Scientist: The target is DNA-directed RNA polymerase subunit omega from Campylobacterales: MNRLEITLSKALPFVGGDIYLLAIIVAKRAEQIANGDEPMVSENEIKDYKPADIALLELSKGLLEYDVA

The starting nanobody, numbered sequentially rather than by an antibody scheme, is: QVQLQESGGGSVQAGGSLRLSCVASGSIRSFELLDWYRQAPGKQRELVAGISDDGTPQYGDFVKGRFTISRDNAKNTVYLQMDSLKPEDTAVYYCAALQQISKRKIVLYWGHGTQVTVSS

The predicted pose of the binder on its target:
């Protein structure tokens, strides 16, 4: 299982298994990072990561908070 | 506090059409994503259609061109036009809205649902 598959498996429960919502959340955060927002994880951990992978990692770690109201 | 209210559900014969509406208590321009989901008895909730803030729609695979999502920002309303309805489309349909309320916090809001019943 590659790095992305492991990160995805950890992130998916935060959106209740909804892969569509996960993709939208990840894409929006990735856009923010690509536009200059500072990642919420250390540079050492995300060396060579693309913005979408950084966003997915942030969600998998609970650093991007997702709530159902 | 965001509230979502669905309407337009009901009973229709196969091949018929229905138009669902979802009115939000606030401006729909503030939502990153506006969705329709459905859930039939004994089945998992599934995406029907979504429309992002730039107006780009997405559809579940089962839609196959039969449904159209749209939005009217002036009325704070998202619509689902459902044509060529099949008995398999029978479900409770839910409106959902995704809002980023701060740099780190994203909230998903759900409506109450509206019943759609398609008779053969």
């Amino acid at each position: 299982m590659n790095r992305l598959e492991i990160t995805l498996s950890k992130a998916l429960p935060f959106v209740g298994g909804d892969i569509y919502l996960l993709a939208i959340i990840v894409a929006k955060r990735a856009e923010q990072i690509a536009n200059g927002d500072e990642p919420m994880v250390s540079e050492n951990e995300i060396k060579d990561y693309k913005p979408a992978d950084i966003a997915l990692l942030e969600l998998s770690k609970g650093l991007l908070e997702y709530d159902v109201a | 506090q965001v509230q979502l209210q669905e309407s337009g559900g009901g009973s229709v014969q196969a091949g018929g059409s229905l138009r669902l509406s979802c009115v939000a208590s606030g401006s729909i321009r503030s939502f990153e994503l506006l969705d329709w989901y459905r859930q039939a008895p004994g089945k998992q909730r599934e995406l029907v259609a979504g429309i992002s803030d730039d107006g780009t729609p997405q559809y579940g695979d089962f839609v196959k061109g039969r449904f159209t999502i749209s939005r009217d920002n002036a009325k704070n309303t998202v619509y689902l036009q459902m044509d060529s309805l099949k008995p398999e489309d029978t479900a409770v349909y839910y409106c959902a809205a995704l809002q980023q309320i701060s740099k780190r916090k994203i909230v998903l809001y759900w409506g109450h649902g509206t019943q759609v019943t398609v008779s053969s």

All structures and binding changes here are computational predictions, not measurements.

The first mutant combines V107T and L108I in CDR3. Val107 touches the target's Asp67 and Ala69, while Leu108 pairs with their backbone and rests against target Leu21 and Tyr66. What happens?

Colleague: The predicted effect is negative, and the binder cannot be placed reliably. That leaves no contacts to explain the loss or separate the substitutions.

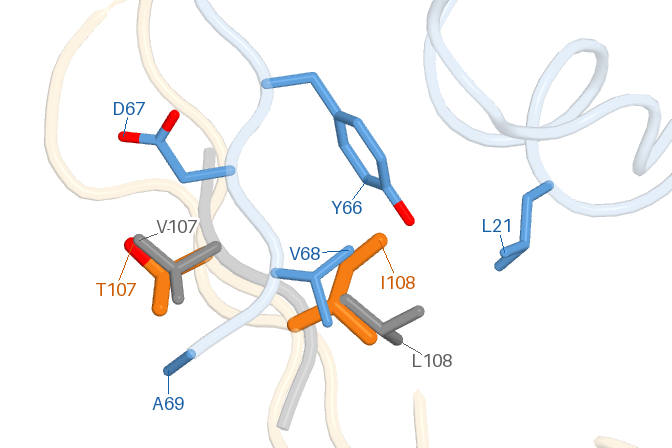
V107T and L108I, overlaid on the earlier pose near target Leu21, Tyr66, Asp67 and Ala69, with old side chains gray, new ones orange and target residues blue. Throughout, dashed lines are the polar contacts of just the one model drawn; the text follows the consensus of the predictions, so the two can differ.

Scientist: What about I106F? The binder's Ile106 touches target Leu64 and forms backbone hydrogen bonds with Glu65 and Asp67.

Colleague: The predicted effect is strongly positive, making this the running best. Phe106 keeps the backbone pairing and lies against target Ile25 and Lys28. Its ring probably reaches across to the target helix while its backbone holds the strand.

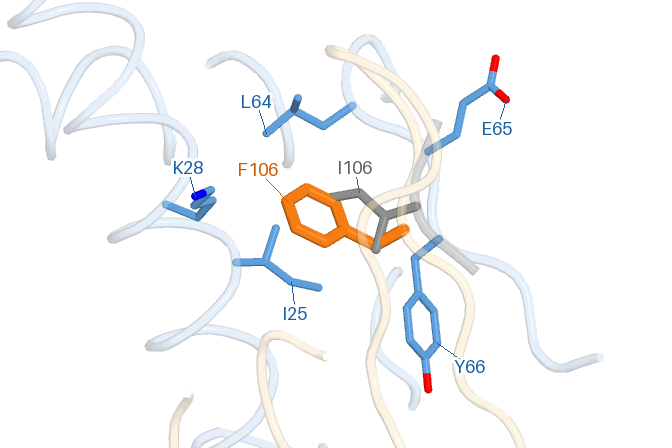
I106F beside target Ile25, Lys28, Leu64 and Glu65.

Scientist: And L98F with V107A? In CDR3, Leu98 now touches target Ile24, and Val107 touches target Ala69.

Colleague: This pair has a strongly negative predicted effect and is not kept. No dependable pose emerges, so either added bulk or lost packing could be responsible.

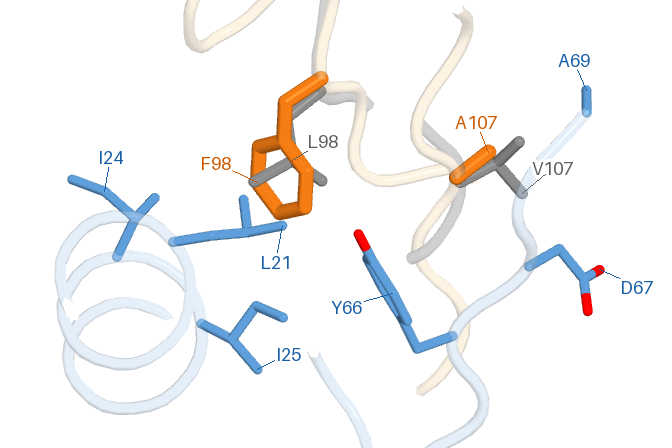
L98F and V107A near target Leu21, Ile24, Ile25 and Ala69.

Scientist: Suppose L98G removes the side chain touching target Ile24, while L108F enlarges the one against target Leu21 and Tyr66?

Colleague: The prediction is strongly negative, with the binder's placement uncertain. Glycine may leave a hydrophobic gap, but the new ring could also contribute.

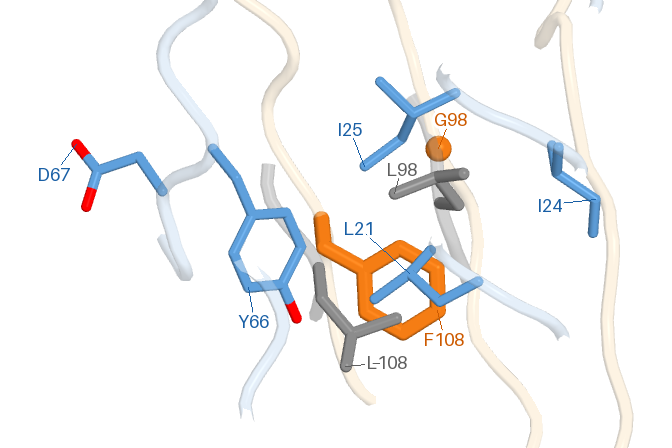
L98G and L108F near target Leu21, Ile24 and Tyr66.

Scientist: How does L98F fare with I51V? Leu98 meets target Ile24, while Ile51 in CDR2 only grazes target Tyr20.

Colleague: The predicted effect is negative. Phe98 contacts target Leu21, Ile24 and Ile25, Val51 has no lasting contact, and the binder's framework Tyr37 loses its hydrogen bond to target Asp18. The ring may shift the binder, though its role is not isolated.

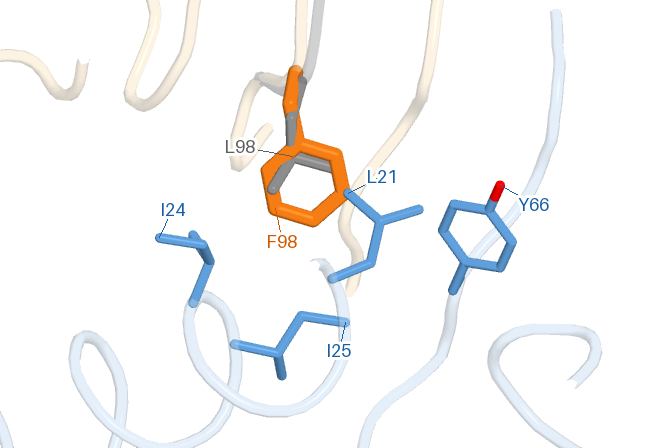
L98F among target Leu21, Ile24, Ile25 and Tyr66.

Scientist: What does R104G do alone? Arg104 in CDR3 leans on target Met40 and pairs with the backbone of Glu65.

Colleague: Its predicted effect is negative, so arginine stays. Gly104 retains the backbone bond but loses Met40, and binder Lys105 stops packing against target Asp67. Lost packing or a looser loop may be the cost in this setting.

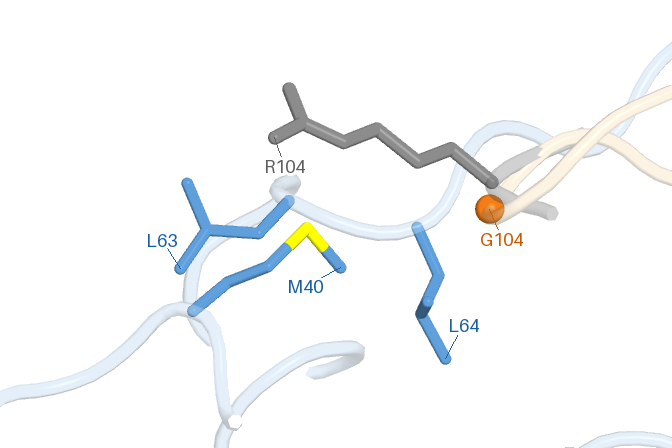
R104G near target Met40, Leu63 and Leu64.

Scientist: Then take K103Q with R104Y. Binder Lys103 forms a salt bridge with target Asp37, next to Arg104's contact with Met40.

Colleague: The predicted effect is neutral, and the running best stands. Gln103 hydrogen-bonds to Asp37, and Tyr104 spreads over target Arg29, Met40 and Leu64, but binder Gln100 loses its bond to target Gln32. The gains and losses may cancel.

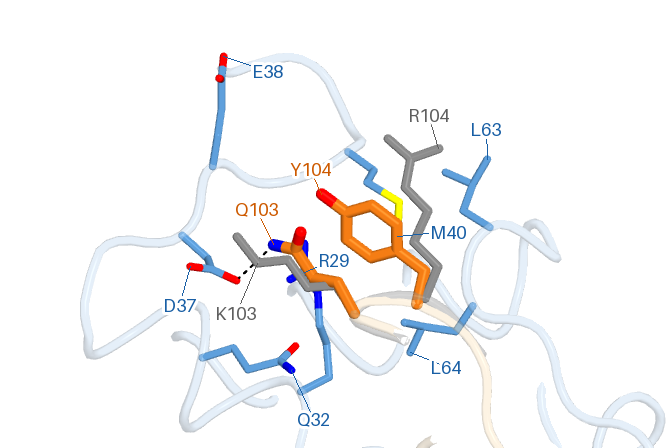
K103Q and R104Y near target Arg29, Asp37, Met40 and Leu64.

Scientist: What about L33S and Q99L? Leu33 in CDR1 sits against target Tyr20 and Ile24, while Gln99 in CDR3 makes no consistent contact.

Colleague: Together they have a strongly positive predicted effect, and both join the running best. Ser33 still touches Ile24, and Leu99 has no regular target partner. Binder Glu32 gains a salt bridge to target Lys28, and binder Asp35 settles against Tyr20. A smaller residue 33 may let CDR1 approach the helix, although Leu99 could help by shaping CDR3.

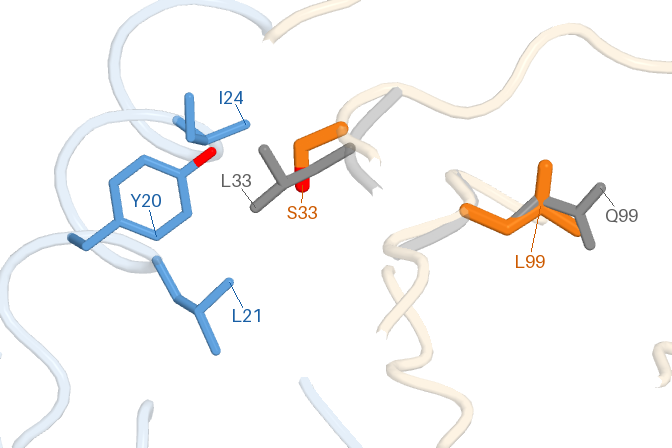
L33S and Q99L with target Tyr20, Leu21 and Ile24.

Scientist: Next is F106I with Y109L. Phe106 contacts target Ile25 and Lys28, and Tyr109, also in CDR3, contacts target Ala69.

Colleague: The predicted effect is strongly negative. Ile106 touches target Ile25 and Tyr66 but misses Lys28, which also loses its salt bridge to binder Glu32. Leu109 still reaches Ala69. Given the earlier gain from I106F alone, losing that ring probably matters.

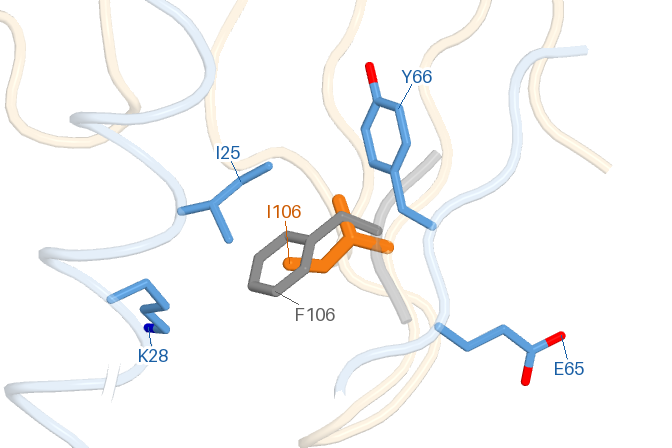
F106I beside target Ile25, Lys28 and Tyr66.

Scientist: And I51M with R104D, where Ile51 brushes target Tyr20 and Arg104 rests on target Met40?

Colleague: The prediction is essentially unchanged, and neither is kept. Both contacts persist, though binder Lys103 loses its salt bridge to target Asp37. Tolerance of the charge reversal suggests that position 104 needs no positive charge.

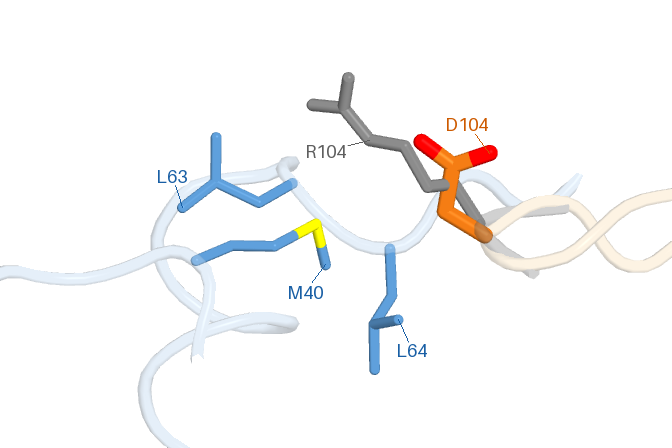
R104D near target Met40, Leu63 and Leu64.

Scientist: What if Q100A accompanies R104G? Gln100 hydrogen-bonds to target Gln32, and Arg104 still touches target Met40.

Colleague: The predicted effect is positive, and both enter the running best. Ala100 touches target Lys28, while the backbone of Gly104 bonds to Gln32 as well as target Glu65. Binder Lys105 loses its salt bridge to target Asp67. Since R104G alone is unfavorable in the earlier design, context seems to matter: shortening residue 100 may free Gln32 for the flexible glycine.

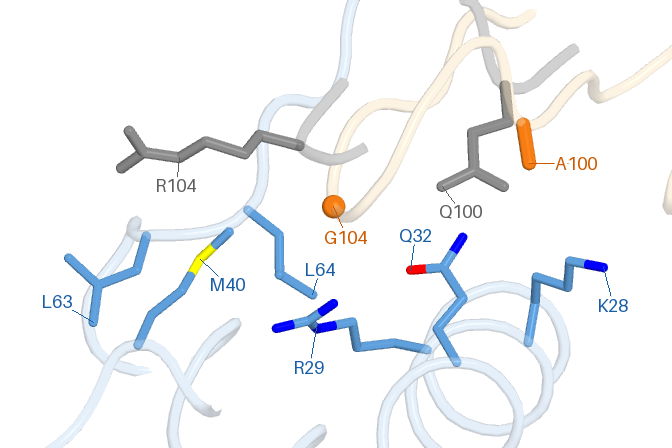
Q100A and R104G near target Lys28, Gln32 and Met40.

Scientist: How about F106N, replacing the ring against target Ile25 and Lys28?

Colleague: That gives a strongly negative predicted effect and no trustworthy pose. A short polar amide probably cannot cover Ile25 and the hydrocarbon stretch of Lys28.

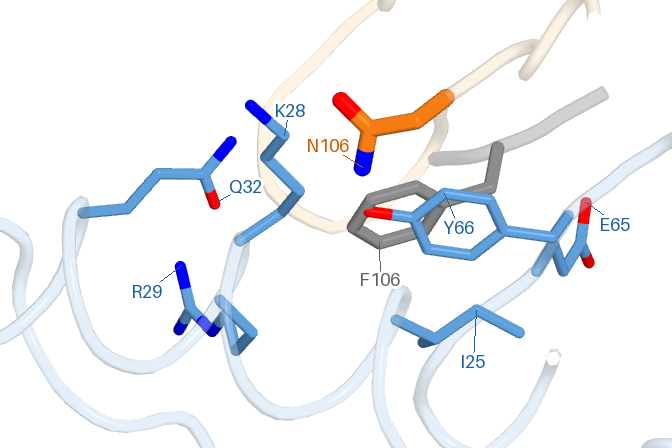
F106N near target Ile25, Lys28 and Glu65.

Scientist: And F106W at that same spot, together with K103R, where lysine bridges to target Asp37?

Colleague: The predicted effect is strongly negative. Arg103 keeps the bridge, and Trp106 adds target Arg29 and Leu64. However, binder Asp53 replaces Glu32 as the salt-bridge partner of target Lys28, and binder Ser33 and Ala100 lose packing against the helix. The larger ring may displace its neighbors, though K103R cannot be excluded.

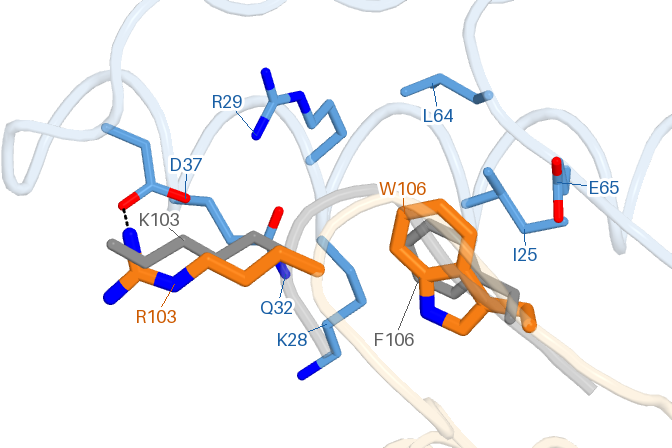
F106W and K103R near target Ile25, Lys28, Arg29 and Asp37.

Scientist: What about Q58V with F106Q? Gln58 in CDR2 lies against target Tyr20, and Phe106 against target Ile25 and Lys28.

Colleague: The pair comes out strongly negative in the prediction. Those contacts survive, and Gln106 even hydrogen-bonds to the backbone of Ile25, so the contacts alone do not explain it. Glutamine may cover the nonpolar surface less well, but Q58V could share the cost.

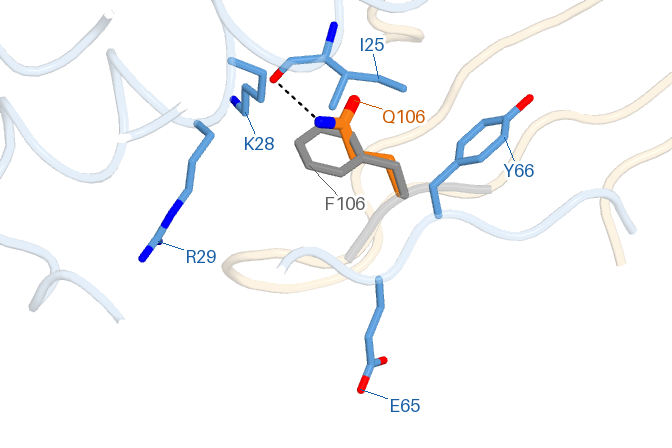
F106Q beside target Ile25, Lys28 and Glu65.

Scientist: Consider S33Y with Y109A. Ser33 now touches target Tyr20 and Ile24, and Tyr109 touches target Ala69.

Colleague: The predicted effect is strongly negative, and the pose is unresolved. Tyrosine may crowd the helix, which would fit the gain that accompanies L33S, but trimming Tyr109 may also hurt.

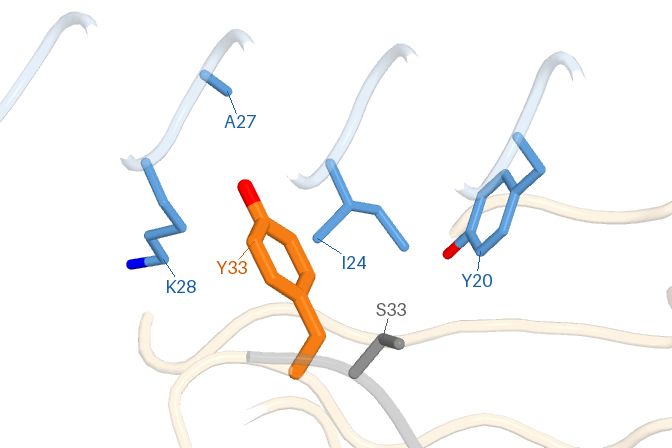
S33Y near target Tyr20, Ile24, Ala27 and Lys28.

Scientist: What does L108Q do? Leu108 lies against target Leu21 and Tyr66.

Colleague: Its predicted effect is neutral, so leucine stays. Gln108 loses Leu21 but touches and hydrogen-bonds to Tyr66, keeping its backbone pairing with target Asp67 and Ala69. Binder Leu98 picks up Leu21, which may compensate.

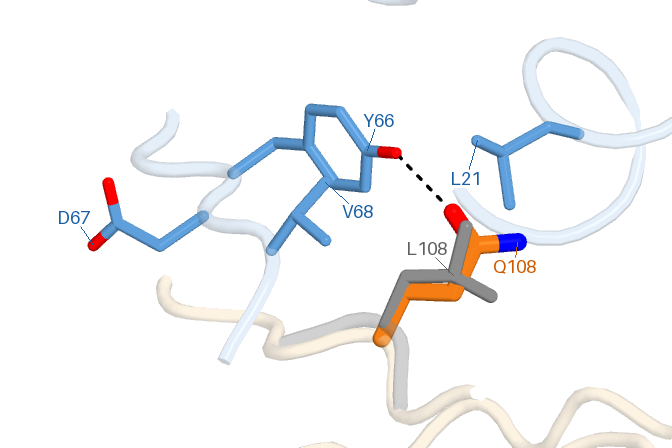
L108Q beside target Leu21, Tyr66 and Asp67.

Scientist: And L98Q, at the leucine touching target Ile24?

Colleague: Here the predicted effect is strongly negative, with no reliable placement. A polar amide probably suits this hydrophobic patch poorly. The mutants carrying glycine or phenylalanine here also lose ground, hinting that size matters too.

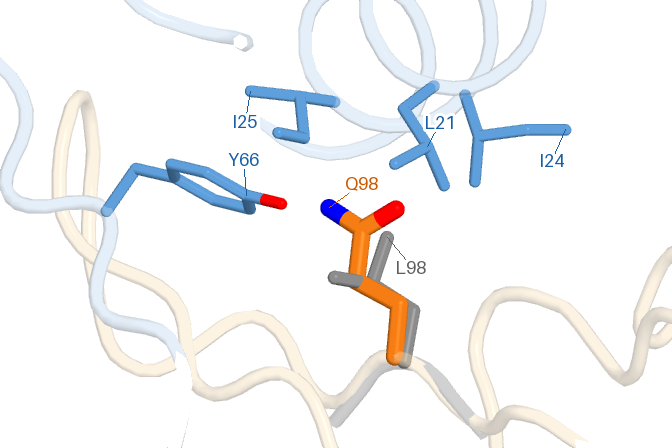
L98Q overlaid on the earlier pose, near target Leu21, Ile24, Ile25 and Tyr66.

Scientist: Which design is best overall?

Colleague: The one carrying L33S, Q99L, Q100A, R104G and I106F. Relative to the start, the predicted effect is strongly positive, and its interface is modelled with confidence. Its sequence is: QVQLQESGGGSVQAGGSLRLSCVASGSIRSFESLDWYRQAPGKQRELVAGISDDGTPQYGDFVKGRFTISRDNAKNTVYLQMDSLKPEDTAVYYCAALLAISKGKFVLYWGHGTQVTVSS

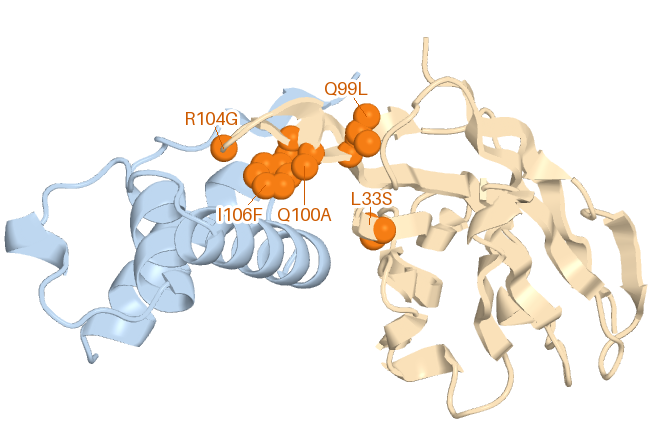
The final complex, with the target pale blue, the binder pale orange and side chains that differ from the start as orange spheres.

Scientist: What does this target want from a binder?

Colleague: The predictions favor a CDR3 whose backbone at 104, 106 and 108 pairs with target Glu65, Asp67 and Ala69, while hydrophobic side chains cover the helix. The clearest preferences are phenylalanine at 106, against target Ile25 and Lys28, and leucine at 98, against target Ile24.

They also favor a small serine at 33 alongside Leu99, with Glu32 bridging to target Lys28, and alanine at 100 alongside Gly104, though each gain is seen only as a pair. Position 108 accepts leucine or glutamine, and the charges at 103 and 104 appear dispensable.

The predictions argue against polar residues at 98 or 106 and, less certainly, against resizing either or adding bulk at 33. Extra contacts do not reliably improve predicted binding when neighboring ones are lost.